# Fitting a helical minibinder to a remorin C-terminal domain

The surface covered by the binder runs along a helix of the target, where small and aliphatic side chains lie among charged ones, and continues onto a short, largely hydrophobic stretch at the C-terminus. The target is a remorin C-terminal domain-containing protein from flowering plants (Mesangiospermae), and the binder is a helical minibinder of 94 residues.

Target sequence: MQEKLEKQKAEYVEKMKNKIALIHKEAEEKKAMVEAKRGEDLLKAEEIAAKYRATGTTPNKVLGCF

Starting binder: SMSLREFRRRLRRMKRDYRRAALSPGIFPSEEEADEFFIIALLIMVLSSRLEALIAAGAPEEEIDEVLRELDRAFDEFDRAYARILRKSRARRQ

Predicted starting complex, target first:
Amino acid sequence: MQEKLEKQKAEYVEKMKNKIALIHKEAEEKKAMVEAKRGEDLLKAEEIAAKYRATGTTPNKVLGCF
Amino acid sequence: SMSLREFRRRLRRMKRDYRRAALSPGIFPSEEEADEFFIIALLIMVLSSRLEALIAAGAPEEEIDEVLRELDRAFDEFDRAYARILRKSRARRQ
């Protein structure tokens, strides 16, 4: 009876540890995808800036289009 | 995450602040800092365009909220950069 209760407690603790680990893994995967998308957006902004510099367009002229 | 109403207000303010800085002679401490400031503003414009495209496409709320979180961080970065530029400009004139 005491032994059965200790087994049930141990099984519950292990299930909770596994759920927590899965939540962390999924959070890290989502974080990595978000960071990759941020990199793409930044590269696009830098490409736009480079195009304006190559044409001699000033930053205040670019903001006229903003 | 930021609401669409807050987003529109912050975008208008960012455009105004950038324009004010760009038209102020000698406000930027260096060309490098001026370029960095310009790139932050462009990042906000890229994210704003992506947000509008997602809304128009009827994208899931989670996707829209993620872009709004990215915009919130970019606006904060812009505001911090603008404050630094103003502090450095005032220090040079004293």

All structures and binding outcomes described here come from computation, and none has been measured. Each variant is made from the best design so far, called the template, and compared with it. Replacements are always in the binder.

At the start, the binder's second helix supplies most of the contacts, lying against the target from Lys37 to Arg53. Its first helix meets the target's Pro59, Leu63 and Phe66, and its third reaches the target's Lys30 and Arg38.

## 1. S24E/L42M/R50E

Binder Ser24 is in a loop with no lasting target contact. Leu42 rests against the target's Ala45, Ile48, Ala49 and Phe66, while Arg50 pairs with target Asp41 beside Lys37. Predicted binding is essentially unchanged, and the starting design remains the template. The variant cannot be placed reliably on the target, so this tie says little about what each position tolerates.

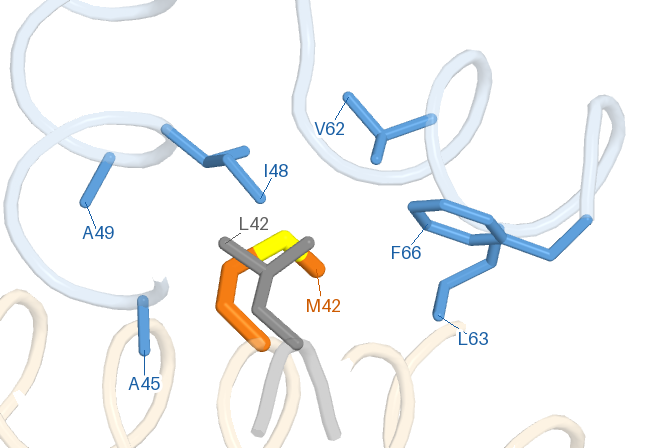
L42M near target Ala45, Ile48, Ala49 and Phe66, with the old side chain gray, the new one orange and target residues blue. These views use one predicted model apiece and draw its polar contacts as dashes; the discussion ignores those that don't recur across predictions.

## 2. V46I

Val46, in the binder's second helix, sits against the target's Asp41, Lys44 and Ala45. Predicted binding is greatly improved, and this variant becomes the template. Isoleucine keeps the same partners, and its extra carbon probably fills the space beside Ala45 and the aliphatic stem of Lys44 more completely. Elsewhere, binder Glu70 reaches target Val34 and Arg73 forms a salt bridge with target Glu35, while Leu47 and Arg50 lose some packing.

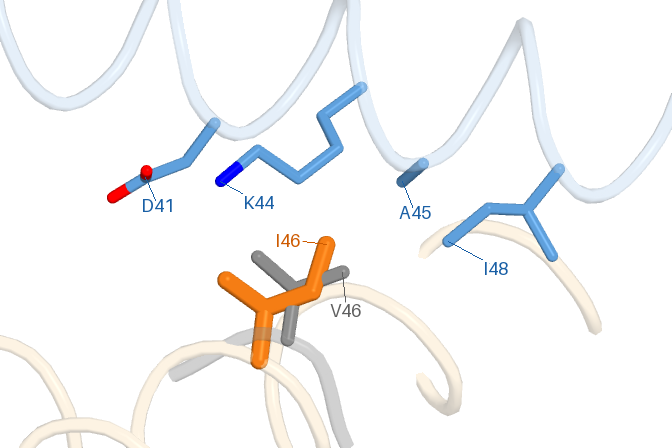
V46I with target Asp41, Lys44, Ala45 and Ile48.

## 3. L43Y/M45W/E66W

Binder Leu43 touches target Asp41, Met45 touches target Phe66, and Glu66 forms a salt bridge with target Lys30. Putting aromatics at all three is predicted to impair binding severely. No reliable complex emerges. The rings may be too bulky for closely apposed helices, but their effects cannot be separated.

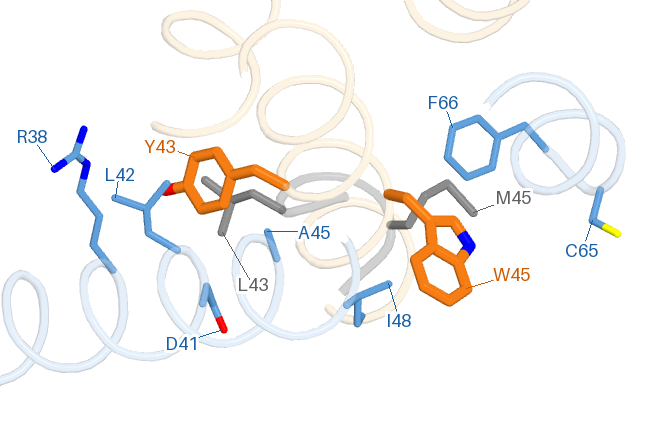
L43Y/M45W with target Asp41, Leu42, Cys65 and Phe66.

## 4. A41L/L43F/R50Y

In the template, Ala41 lies against target Phe66, while Leu43 and Arg50 both engage target Asp41. Predicted binding is sharply reduced. The binder's placement becomes uncertain; tyrosine cannot reproduce the arginine's ion pair, and crowding at the other two positions may add to the cost.

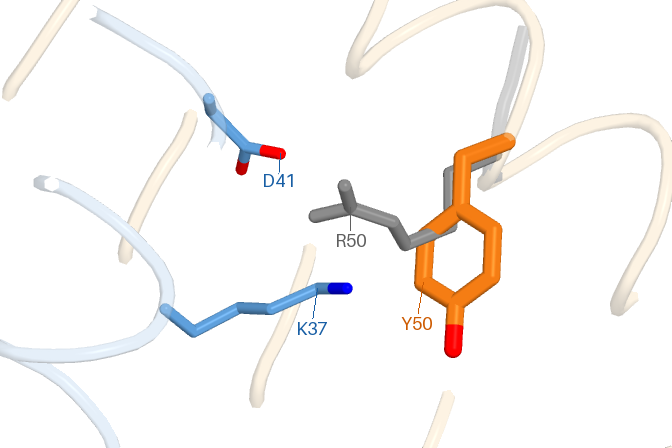
R50Y, laid onto the template's pose, with target Lys37 and Asp41.

## 5. A41Y

Here binder Ala41, whose methyl group meets target Phe66, is replaced alone. Predicted binding is reduced. The tyrosine finds no lasting partner, binder Tyr18 and Met45 lose Phe66, and Ile46 loses target Asp41. A large side chain here seems to displace the target's terminal ring from its neighbors.

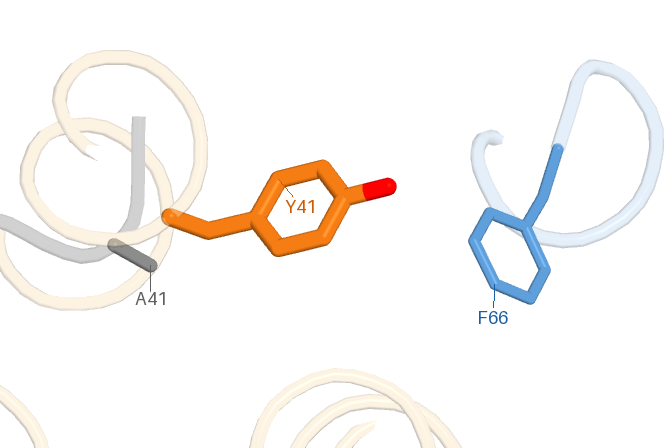
A41Y with target Phe66.

## 6. F7Y

Phe7, in the binder's first helix, makes no persistent contact with the target. Adding a hydroxyl leaves predicted binding about the same, and the template stays. Tyrosine is also clear of the target, and the small contact shifts elsewhere, such as binder Phe38 gaining target Pro59, bring no net benefit.

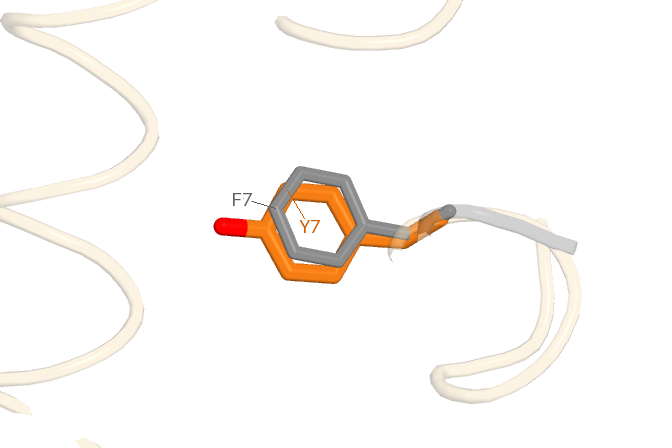
F7Y, with no target residue near enough to be drawn.

## 7. I46E/E66Y/E70D

Binder Ile46 nestles against target Asp41, Lys44 and Ala45; on the third helix, Glu66 pairs with target Lys30 and Glu70 touches Val34. This combination is predicted to impair binding greatly. Without a dependable structure the cause is an inference, but Glu46 would put a carboxylate beside Asp41, where a hydrophobic side chain has served well.

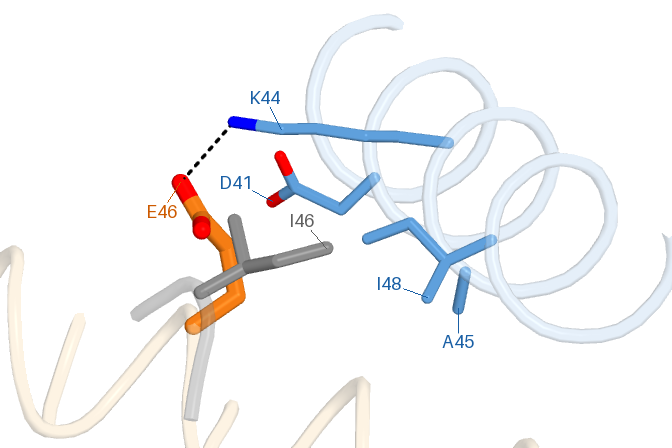
I46E with target Asp41, Lys44, Ala45 and Ile48.

## 8. I46E/E70P/R73M

Binder Ile46 and Glu70 start from those same contacts, and Arg73 bridges to target Glu35 while lying against Arg38. Predicted binding falls steeply, and the position of the binder is left undefined. Glu46 is again a suspect, although proline could also distort the third helix and methionine gives up a salt bridge.

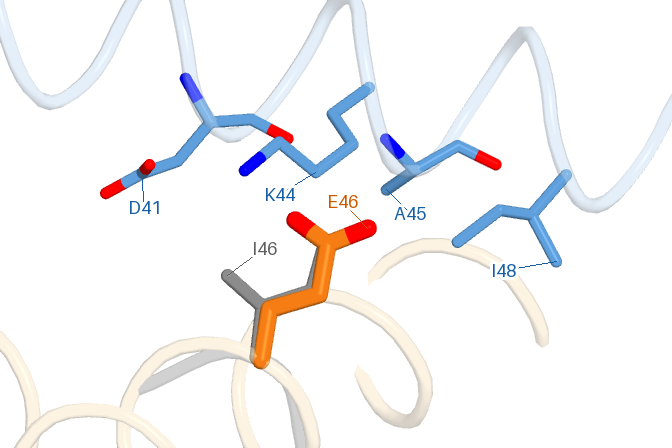
I46E, laid onto the template's pose, with target Asp41, Lys44, Ala45 and Ile48.

## 9. R19L/D35E/R50Q

Binder Arg19 leans on target Leu63, while Asp35 and Arg50 form salt bridges with target Arg53 and Asp41, respectively. Although the replacements look moderate, predicted binding is greatly reduced. No trustworthy arrangement is found. Glutamine removes the charge facing Asp41 and the longer glutamate may meet Arg53 poorly, so both ion pairs could suffer.

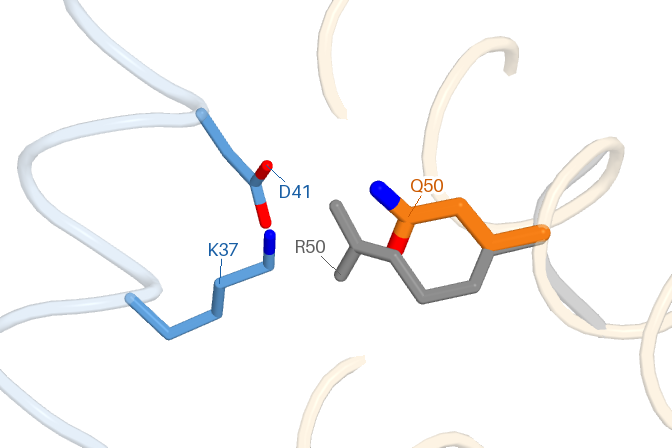
R50Q, laid onto the template's pose, with target Lys37 and Asp41.

## 10. F38M/M45A/E52R

Binder Phe38 contacts the target's Ala49, Tyr52, Val62 and Phe66. Met45 also touches Phe66, and Glu52 has no regular partner. Predicted binding is improved, and all three replacements enter the template.

Met38 keeps Ala49 and Val62, Ala45 meets both Cys65 and Phe66, and Arg52 just grazes Phe66. That ring now contacts binder Leu11 and Met14 instead of Tyr18 and Ala41. Slimmer side chains at 38 and 45 plausibly let the target's tail settle differently against the first two helices, though no single replacement can be credited.

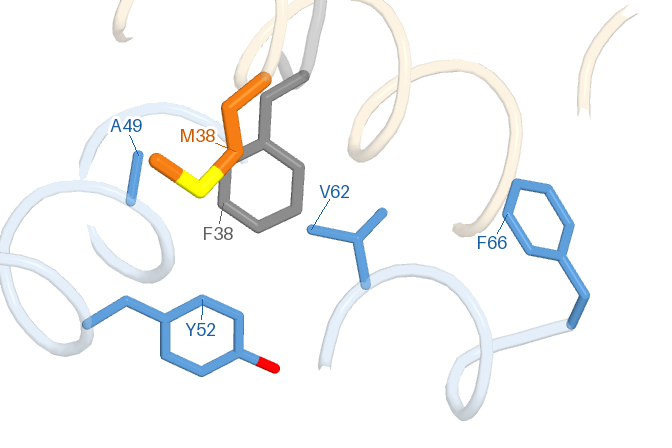
F38M with target Ala49, Tyr52, Val62 and Phe66.

## 11. E66A

In the current template, binder Glu66 only brushes target Val34. Trimming it to alanine leaves predicted binding unchanged, and the replacement is not kept. Ala66 is out of contact, and binder Glu77 takes over from Glu70 in pairing with target Arg38. This edge of the interface appears to have interchangeable partners.

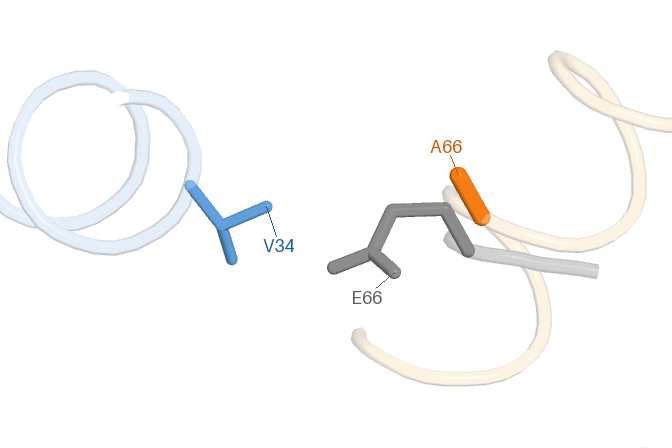
E66A with target Val34.

## 12. S49R

Ser49, on the binder's second helix, does not consistently reach the target. With arginine there, predicted binding is much the same, so the template is retained. Arg49 does hydrogen-bond to the backbone of target Cys65, but the cost of ordering and desolvating a long charged side chain may cancel the gain.

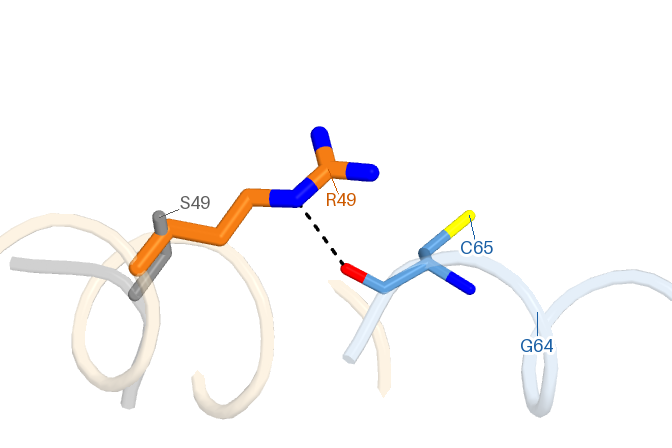
S49R with target Gly64 and Cys65.

## 13. A45G/E70K/R73L

Binder Ala45 touches target Cys65 and Phe66, Glu70 pairs with target Arg38, and Arg73 lies alongside that same arginine. The variant is predicted to impair binding strongly. Gly45 scarcely reaches the tail, Lys70 lies against target Lys37, and Leu73 is out of contact. Likely costs include the lost methyl group, a less stable helix and a positive charge brought to a basic patch.

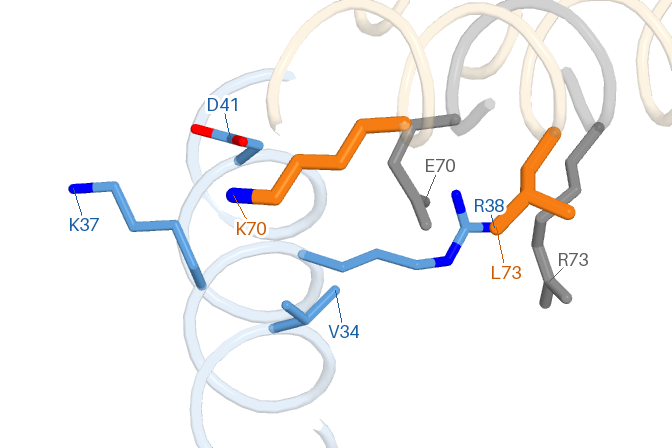
E70K/R73L with target Val34, Lys37, Arg38 and Asp41.

## 14. M14F/F37L/S48H

Binder Met14 rests on target Phe66, Ser48 skims it, and Phe37 is not a regular part of the interface. Predicted binding is unchanged, and none of the three is adopted here. Phe14 keeps the contact, His48 remains marginal, and Leu37 stays clear of the target. Binder Ala22 gains target Pro59, but Tyr18 loses its hydrogen bond to that residue's backbone, so gains and losses may balance.

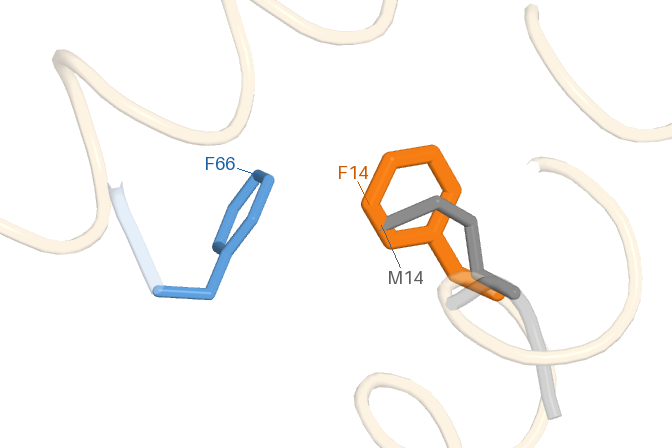
M14F with target Phe66.

## 15. K15W

Lys15, in the binder's first helix, lies against target Leu63 and Phe66. This single replacement causes a large reduction in predicted binding, and the complex can no longer be modelled with confidence. Lysine can offer a slender hydrocarbon stem while leaving its charge in water; a rigid indole probably does not fit the same space.

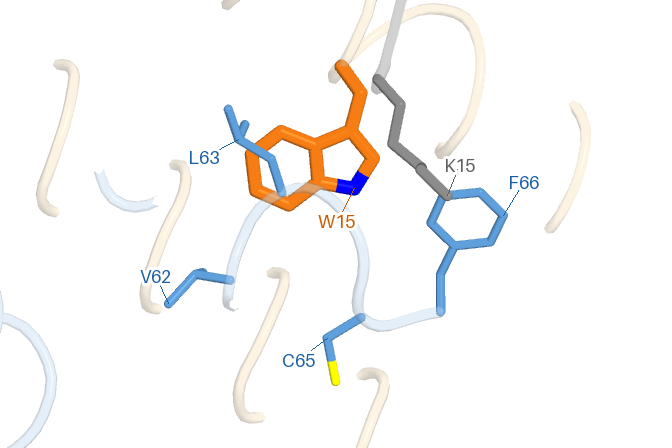
K15W with target Val62, Leu63, Cys65 and Phe66.

## 16. L23R/L43R/E66R

Binder Leu23 and Glu66 lightly touch target Asn60 and Val34, respectively, and Leu43 sits against target Asp41. With three arginines, predicted binding is reduced. Arg23 stays peripheral, and Arg43 meets target Leu42 without forming a salt bridge to Asp41. Arg66 contacts Val34 but approaches target Lys30, so charge repulsion may contribute.

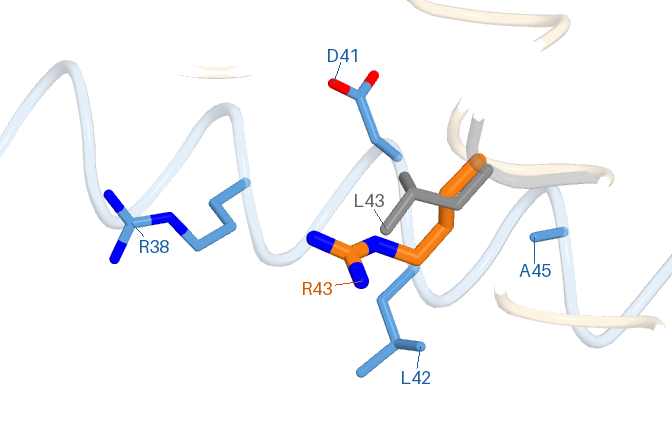
L43R with target Arg38, Asp41, Leu42 and Ala45.

## 17. Y18E/A45L/E70Q

Binder Tyr18 covers target Pro59, Val62 and Leu63 and hydrogen-bonds to the Pro59 backbone. Ala45 meets target Cys65 and Phe66, and Glu70 pairs with Arg38. Predicted binding is far weaker, with no well-defined complex. Exchanging the ring for a charge on a hydrophobic patch is a likely cause, and Leu45 may also crowd the tail.

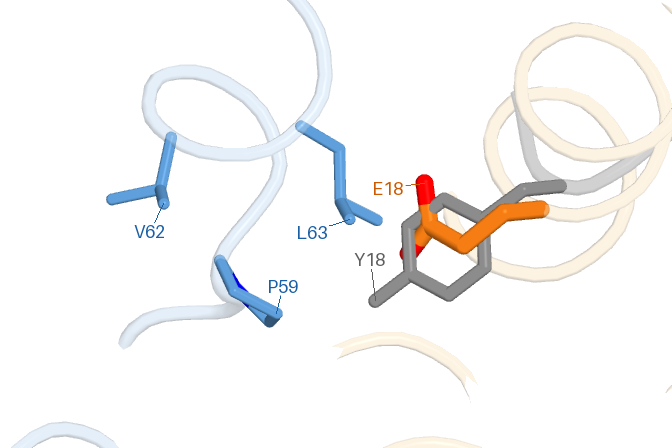
Y18E with target Pro59, Val62 and Leu63.

## 18. F7Y/M14F/S48H

Binder Phe7 is away from the target, Met14 contacts target Phe66, and Ser48 only skims that ring. Together the replacements are predicted to improve binding, and the variant becomes the template.

Both Phe14 and His48 now lie against Phe66, suggesting a more complete aromatic enclosure, while Tyr7 remains out of contact. F7Y alone made no difference, nor did the other two alongside F37L. Keeping binder Phe37, and with it perhaps the Tyr18 hydrogen bond, may matter, but the contacts do not settle this.

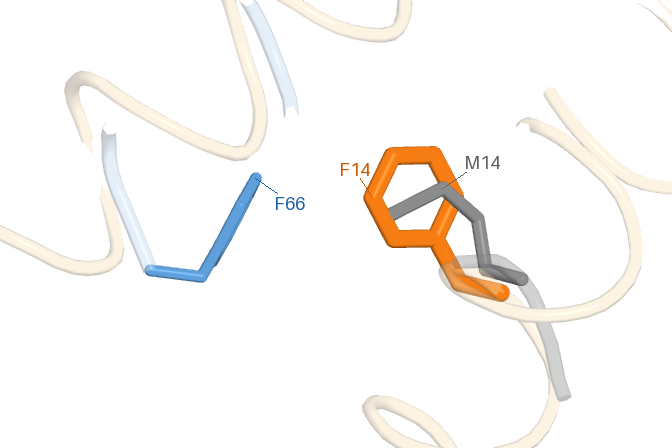
M14F with target Phe66.

## 19. D35P/R50Y/E70D

Binder Asp35 pairs with target Arg53, Arg50 pairs with target Asp41 beside Lys37, and Glu70 touches Val34. Predicted binding is greatly reduced. The binder has no reliable placement, plausibly because neither proline nor tyrosine can maintain those salt bridges and proline may disturb the second helix.

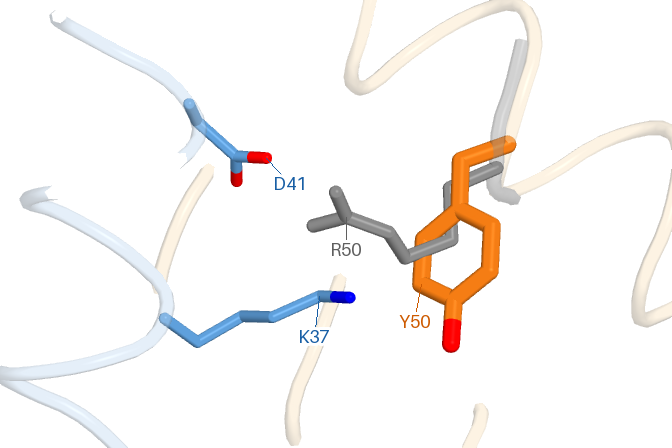
R50Y, laid onto the template's pose, with target Lys37 and Asp41.

## The resulting design

The best design is variant 18, which carries F7Y/M14F/F38M/M45A/V46I/S48H/E52R. Its predicted binding is greatly improved over the start, and its interface is modelled with confidence.

Final binder: SMSLREYRRRLRRFKRDYRRAALSPGIFPSEEEADEFMIIALLIAILHSRLRALIAAGAPEEEIDEVLRELDRAFDEFDRAYARILRKSRARRQ

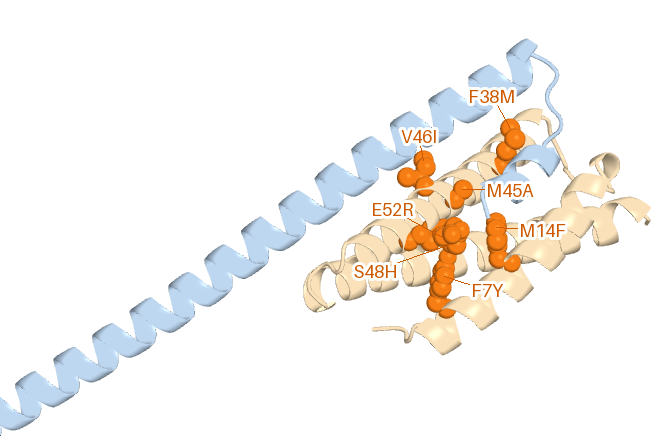
The whole final complex, with the target pale blue, the binder pale orange and side chains that differ from the start shown as orange spheres.

## What this target wants from a binder

Along the target helix, the predictions favor closely fitted aliphatic side chains: binder Met38, Leu42, Leu43 and Ile46 cover the face from Asp41 to Ala49. Isoleucine at 46 is the one gain traced to a single replacement.

At the target's tail, they favor enclosing Phe66 with binder Leu11, Phe14, Lys15, Ile44, Ala45 and His48, while Tyr18 covers Pro59, Val62 and Leu63. Added bulk needs room: tryptophan at binder position 15 and tyrosine at 41 each reduce predicted binding alone. At 45, alanine appears in the best design, whereas glycine, leucine and tryptophan appear only in much poorer combinations.

The predictions also lean toward keeping binder Asp35 opposite target Arg53 and Arg50 opposite Asp41, although neither was changed alone and one early variant lost Arg50 without a predicted penalty. On similarly combined evidence, it seems best to avoid acids at binder positions 18 and 46, helix-breaking residues, and added positive charge facing the target's Lys30, Lys37 and Arg38.